Student: The target is a DUF721 domain-containing protein from Bacteroidota.

Target sequence: MPVRKSNELSLKEALEGLIHDFGLRGRLDEQAVRAVWPEVAGAMIARHTLKLDLRNGKLTVKVDSAPLREELHYMRSAITELLNRKLERQVVVEIRIA

Starting binder: DQVLRVAQMARDTFGDSPDLQRIREIAGLLAELLEGPPPRTPEARAREERRLRRIARLLAEANRLERAARQ

Structure prediction before any mutation:
Amino acid sequence: MPVRKSNELSLKEALEGLIHDFGLRGRLDEQAVRAVWPEVAGAMIARHTLKLDLRNGKLTVKVDSAPLREELHYMRSAITELLNRKLERQVVVEIRIA
Amino acid sequence: DQVLRVAQMARDTFGDSPDLQRIREIAGLLAELLEGPPPRTPEARAREERRLRRIARLLAEANRLERAARQ
């Protein structure tokens, strides 16, 4: 009976609608990025990260070390690719170093 | 209204598959998040962020398992 598959699809669609209607996708994506950040950026950069905010695909990163800020500038494209691969979705479009 | 309807759908959906249980948990966490007032203390904000993190993890797990089942 396909009833189970139909019920699951309806519930998934309702959840996605709720997430969309309450604007939660951005907040959920931000938490997902924060969860993988230490693995992607490495322990040193993660330890020195003061701000990690995501808005409309733009990830704003603030670190408390000028050498690490320079390293982040250099690694922006690689970090973007690795973040999106870990998240299995195109979540981050651009990294902005504050 | 919409939040209560989703919570009701999750309770009323029949079955006990791991995917359905995960979706139910997501629905419950979302309902708790959206029914409450905005967080006003650092403790309440931290609790909200932990809840969002768990929702994000559960969604990622559900997507991975669905993809694996299709292959």
């Amino acid at each position: 009976m396909p009833v189970r598959k139909s019920n699951e699809l309806s519930l998934k669609e309702a959840l996605e609608g709720l997430i969309h209607d309450f604007g939660l996708r951005g907040r959920l994506d931000e938490q997902a990025v924060r969860a993988v950040w230490p693995e992607v950026a490495g322990a040193m950069i993660a330890r020195h990260t003061l701000k990690l905010d995501l808005r409309n695909g733009k990830l704003t990163v603030k670190v408390d070390s000028a050498p690490l800020r320079e390293e982040l500038h250099y690694m922006r494209s690689a970090i973007t690719e690795l973040l999106n691969r870990k998240l299995e979705r195109q979540v981050v479009v651009e990294i902005r170093i504050a | 209204d919409q939040v209560l309807r989703v919570a009701q759908m999750a309770r009323d959906t029949f079955g006990d598959s791991p995917d359905l249980q995960r979706i139910r948990e997501i629905a419950g966490l979302l309902a708790e998040l959206l029914e409450g007032p905005p967080p006003r203390t650092p403790e309440a904000r931290a609790r909200e962020e932990r809840r969002l993190r768990r929702i994000a993890r559960l969604l990622a797990e559900a997507n991975r398992l669905e993809r694996a089942a299709r292959q």

Tutor: All structures and binding outcomes here are computed predictions, not laboratory measurements.

Student: What happens with A56->L and R67->Y in the binder's helix 3?

Tutor: A56 grazes target L28 and A32, and R67 forms a salt bridge with target E88. The mutant is predicted to bind far worse than the start and has no reliable pose. Crowding by leucine or the missing charge could be responsible.

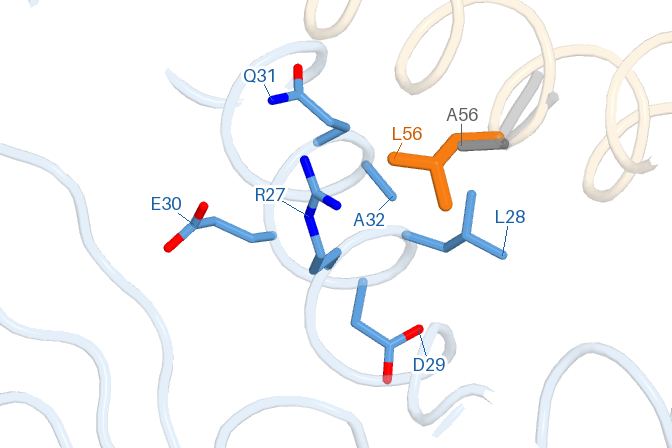
A56->L overlaid on the starting pose near target L28 and A32, with the old side chain gray, the new one orange and target residues blue. Throughout, dashed lines are the polar contacts of just the one model drawn; the text follows the consensus of the predictions, so the two can differ.

Student: What about E48->Q and L52->F, in the same helix?

Tutor: E48 pairs with target R27, while L52 rests against target R27 and L28. This mutant underperforms the start in silico. Its placement is uncertain, so lost attraction and excess bulk are only possible explanations.

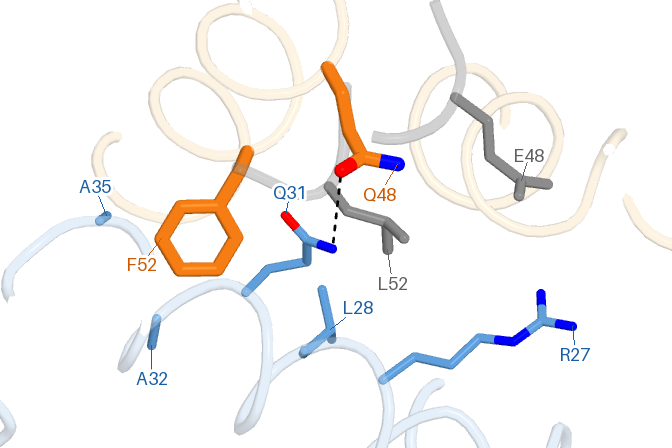
L52->F and E48->Q near target R27 and L28.

Student: And L59->A with R64->K, also in helix 3?

Tutor: L59 contacts target I19, and R64 lies against target E88. Together the swaps are predicted to diminish binding sharply. No dependable pose emerges, though alanine may leave a hydrophobic gap.

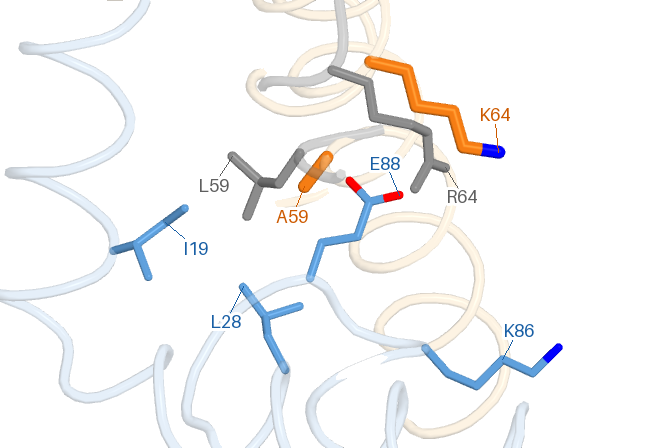
L59->A and R64->K with target I19, L28 and E88.

Student: How do L33->Y in helix 2 and R53->E in helix 3 fare?

Tutor: L33 meets target L24, and R53 hydrogen-bonds to target Q31. The pair is expected to hurt, so the start remains the best design so far. Without a trustworthy pose, contacts cannot tell us why.

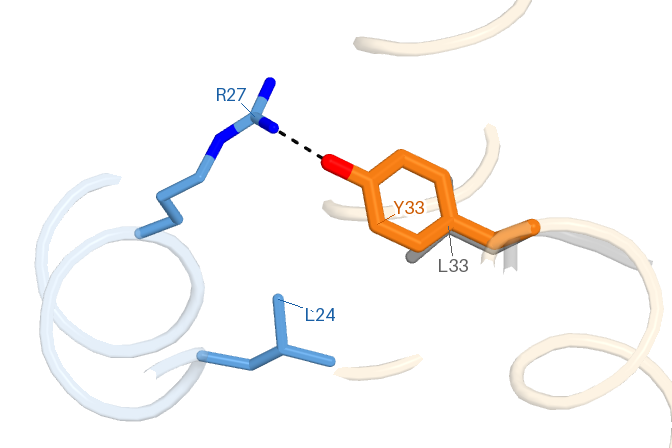
L33->Y beside target L24 and R27.

Student: What about I23->Y in helix 2 with A60->I in helix 3?

Tutor: I23 sits against target L11, K12 and L15, while A60 has no consistent partner. This mutant is predicted to bind far better, and both swaps carry forward. Y23 keeps the same neighbors, and I60 reaches target A32 and L87. Fuller hydrophobic packing is a plausible reason, though either swap could contribute.

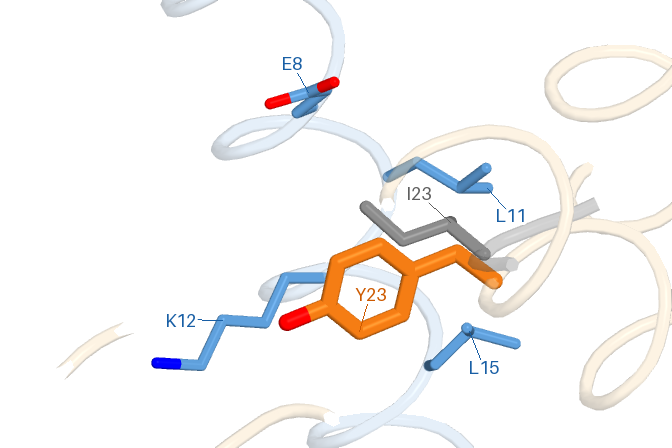
I23->Y among target L11, K12 and L15.

Student: Suppose helix 2 then takes Y23->I and E32->Q?

Tutor: Y23 has the partners just described, and E32 makes no lasting target contact. In silico, the mutant underperforms the best design so far. I23 retains target L11 and L15 but loses K12, and binder L30 leaves target I19. Since Q32 also lacks a partner, position 23 seems the likelier cause.

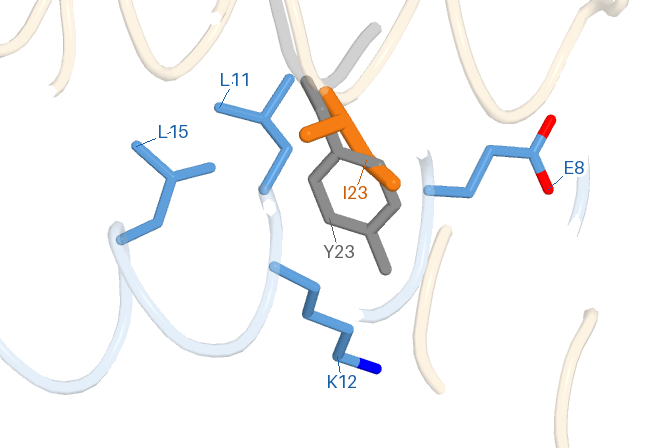
Y23->I near target L11, K12 and L15.

Student: What does E49->W do alone, in helix 3?

Tutor: E49 here makes a salt bridge with target R27 and a hydrogen bond with target Q31. The swap is predicted to be harmful. Tryptophan only brushes Q31, suggesting that a large ring cannot replace an acid at this polar, positively charged patch.

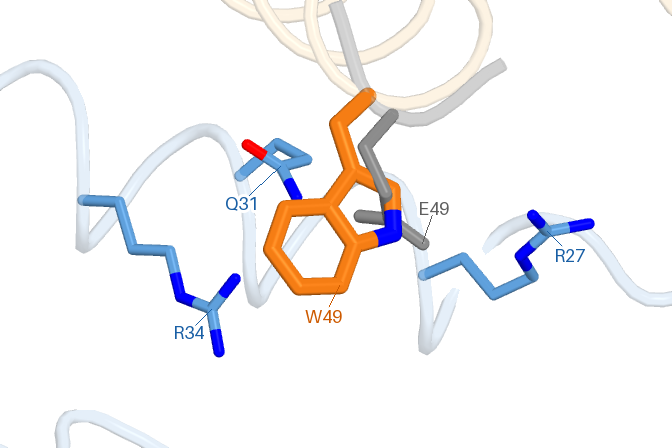
E49->W near target R27, Q31 and R34.

Student: And A56->N, farther along that helix?

Tutor: A56 now nestles against target Q31 and A32. Predicted binding is far worse, although asparagine hydrogen-bonds to target Q31 and the backbone of target L28. Binder R53 and R57 lose contact with target R34 and A35, respectively. The spot probably has room only for a small side chain, which also fits the leucine mutant.

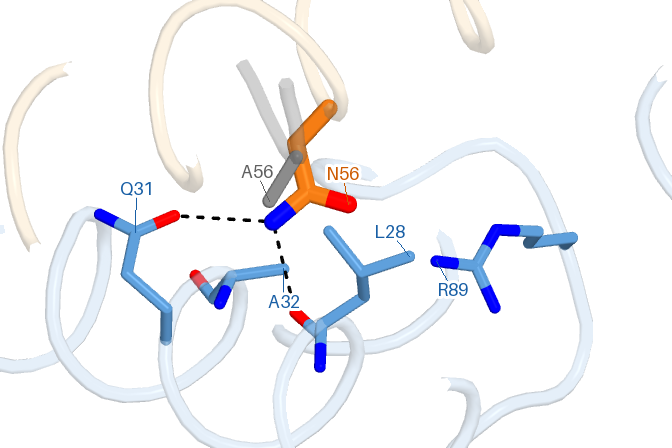
A56->N among target L28, Q31 and A32.

Student: How about A10->L in helix 1 with R53->Q?

Tutor: A10 touches target L11, and R53 contacts target Q31 and the similarly charged R34. The pair is predicted to be harmless, but brings no gain and is not kept. L10 has no steady partner, and Q53 touches Q31 without the hydrogen bond. Reduced repulsion might offset the lost contacts.

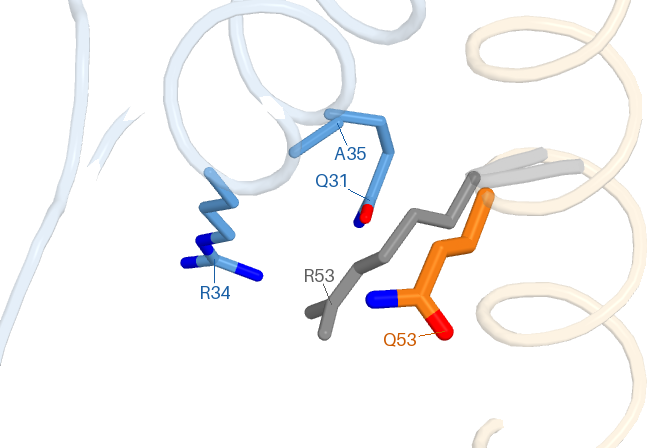
R53->Q beside target Q31, R34 and A35.

Student: What comes of Y23->N and L34->I in helix 2?

Tutor: Y23 covers target L11, K12 and L15, and L34 meets target F22. Predicted binding is about the same, and neither swap is kept. N23 contacts target L11 and L15, while I34 reaches target F22 and L24. So the ring and its K12 contact may be dispensable, or I34 may compensate.

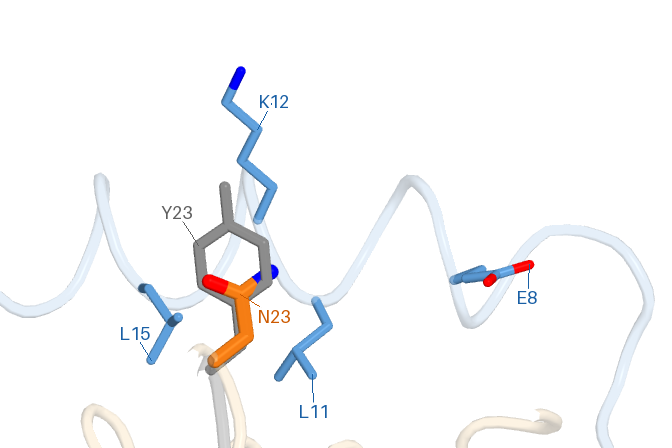
Y23->N near target L11, K12 and L15.

Student: And D19->T, early in helix 2?

Tutor: D19 sits close to another negative charge, target E8. This swap is predicted to boost binding and joins the best design so far. Threonine hardly reaches E8, so the benefit likely comes from removing repulsion. Elsewhere, binder E49 gains a salt bridge with target R34.

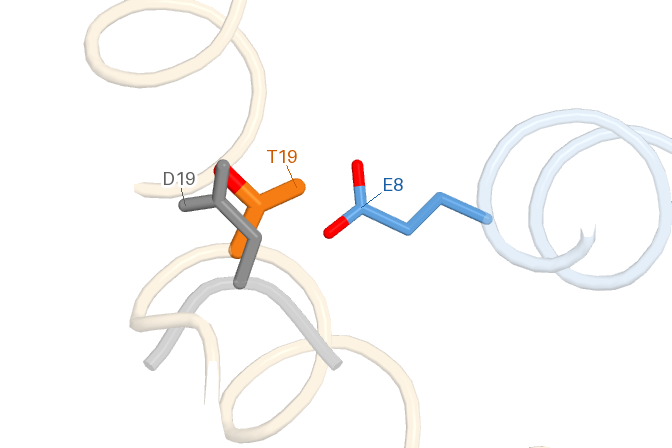
D19->T beside target E8.

Student: What if S17->H, in the loop before helix 2, accompanies E49->W?

Tutor: S17 hydrogen-bonds to target E8, and E49 has that bridge to R34. The mutant is predicted to bind worse. H17 merely skims target E8, as W49 does target Q31. Tryptophan was already unfavorable alone, so histidine's share is unclear.

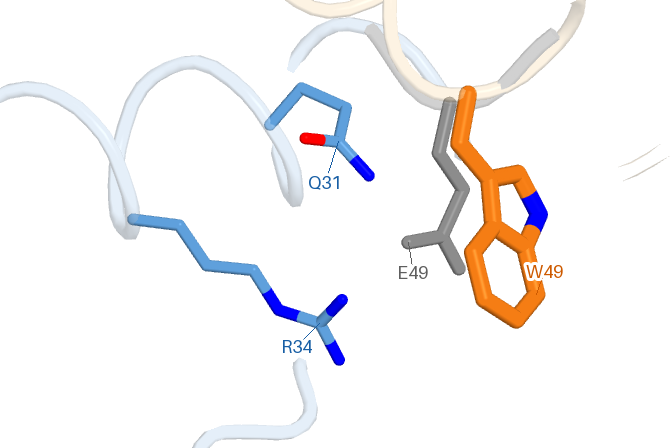
E49->W near target Q31 and R34.

Student: How about V6->M in helix 1 with L52->Q?

Tutor: V6 fits against target A14, L15 and L18, and L52 against target R27 and L28. These swaps are expected to hurt. M6 loses A14, and Q52 makes only glancing contacts. Poorer nonpolar packing at either site could explain it.

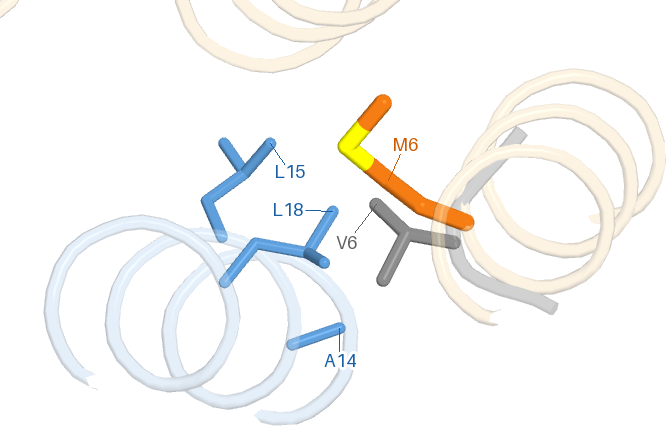
V6->M among target A14, L15 and L18.

Student: And Q2->R in helix 1 with S17->A?

Tutor: Q2 touches target L18 and hydrogen-bonds to target D21, while S17 bonds to target E8. The pair is predicted to be neutral and is set aside. R2 keeps L18 and forms a salt bridge with D21, perhaps balancing the hydrogen bond that alanine cannot make.

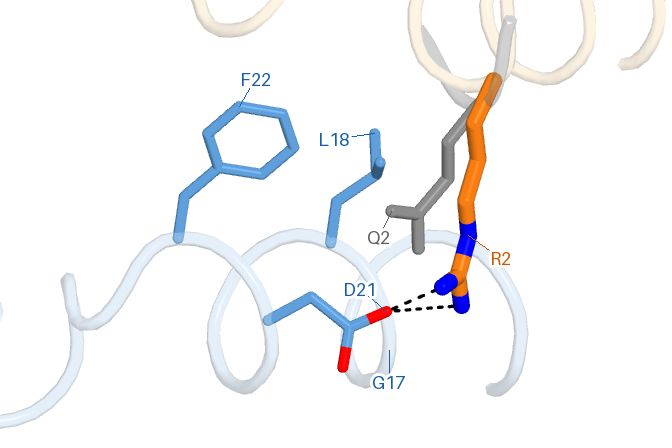
Q2->R near target L18 and D21.

Student: What about T13->Y, in the loop after helix 1, with E49->D?

Tutor: T13 contacts target N7, and E49 pairs with target R34. Predicted binding hardly changes, so the best design so far stands. Y13 spreads over target N7, S10 and L11, but binder A10 loses L11, possibly an even trade. D49 bridges to target R27, suggesting that either acid can serve.

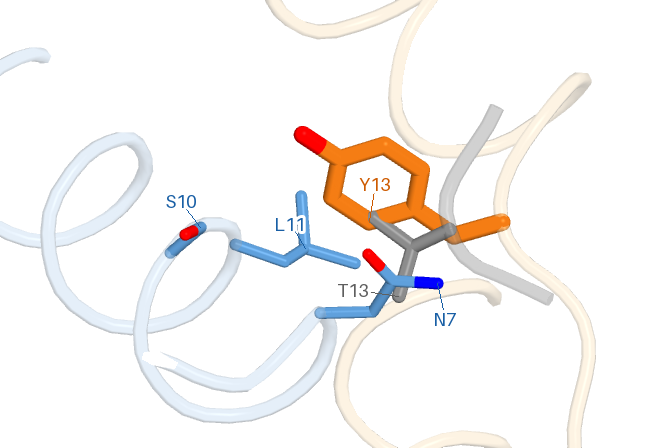
T13->Y beside target N7, S10 and L11.

Student: What do F14->P in that loop and R57->E in helix 3 do?

Tutor: F14 has no stable target contact, and R57 leans on target A35. The mutant outperforms the best design so far in silico, and both swaps stay. P14 meets target N7, E57 scarcely reaches A35, and binder M9, L30 and R53 pick up target S10, I19 and A35, respectively. Proline may stiffen the loop, or glutamate may suit the basic surroundings, but their effects cannot be separated.

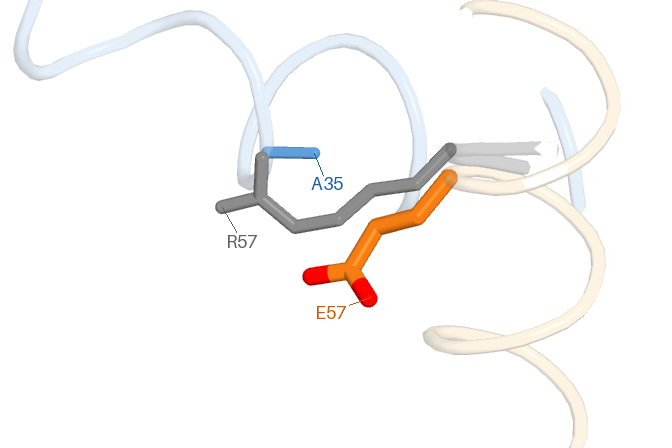
R57->E beside target A35.

Student: And V6->R with L20->G, in helices 1 and 2?

Tutor: V6 lies against target A14 and L18, and L20 against target E8. The combination is predicted to diminish binding. R6 trades its packing for a salt bridge with target D21, while binder Q2 loses target L18 and D21. Glycine offers little contact and may also loosen its helix.

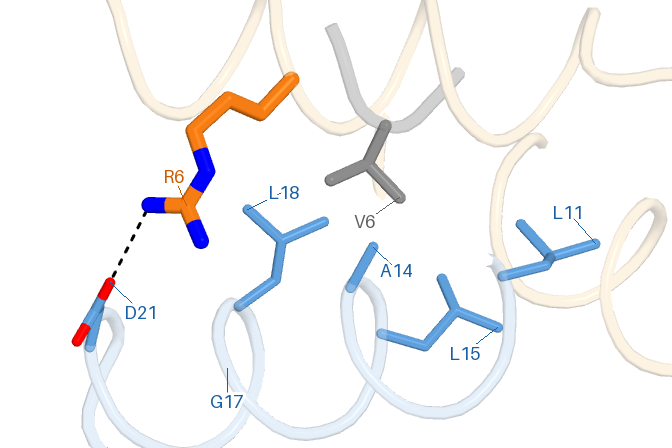
V6->R near target A14, L18 and D21.

Student: Which design is best overall?

Tutor: The one carrying F14->P, D19->T, I23->Y, R57->E and A60->I. It is predicted to bind far better than the start, with a confidently modelled interface.

Its sequence: DQVLRVAQMARDTPGDSPTLQRYREIAGLLAELLEGPPPRTPEARAREERRLRRIAELLIEANRLERAARQ

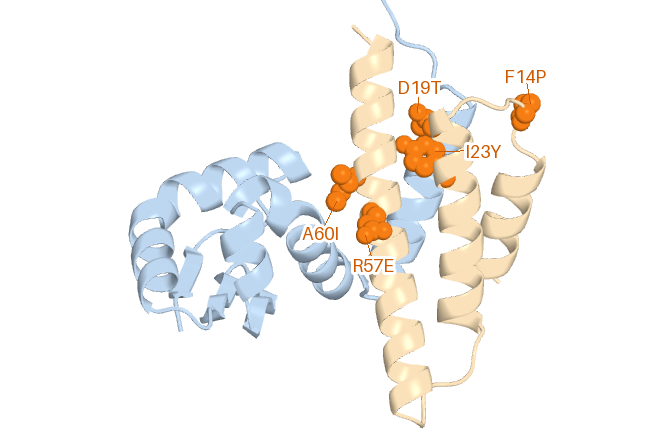
The final complex, with the target pale blue, the binder pale orange and side chains that differ from the start as orange spheres.

Student: So what does this target want from a binder?

Tutor: The predictions favor a largely hydrophobic face. Binder V3, V6, M9, A10, Y23, I26, L30, L33 and L34 cover the target's nonpolar stretch from L11 to L24, binder L52 and I55 cover target L28, and binder I60 reaches target A32 and L87. The largest predicted gain comes with Y23 and I60 together.

Around that face, they favor complementary polar groups: acids at binder 48 and 49 near target R27, binder E66 opposite target K12, and binder R64 and R67 opposite target E39 and E88. Near target E8, they prefer uncharged threonine to aspartate at binder 19. Binder P14 and E57 are favored as a pair.

They argue most directly against enlarging binder A56 or putting tryptophan at 49. Less certainly, since the swaps come in pairs, they discourage replacing the aliphatic side chains at binder 6, 52 and 59. A new hydrogen bond or salt bridge is not expected to help if it disturbs the packing around it.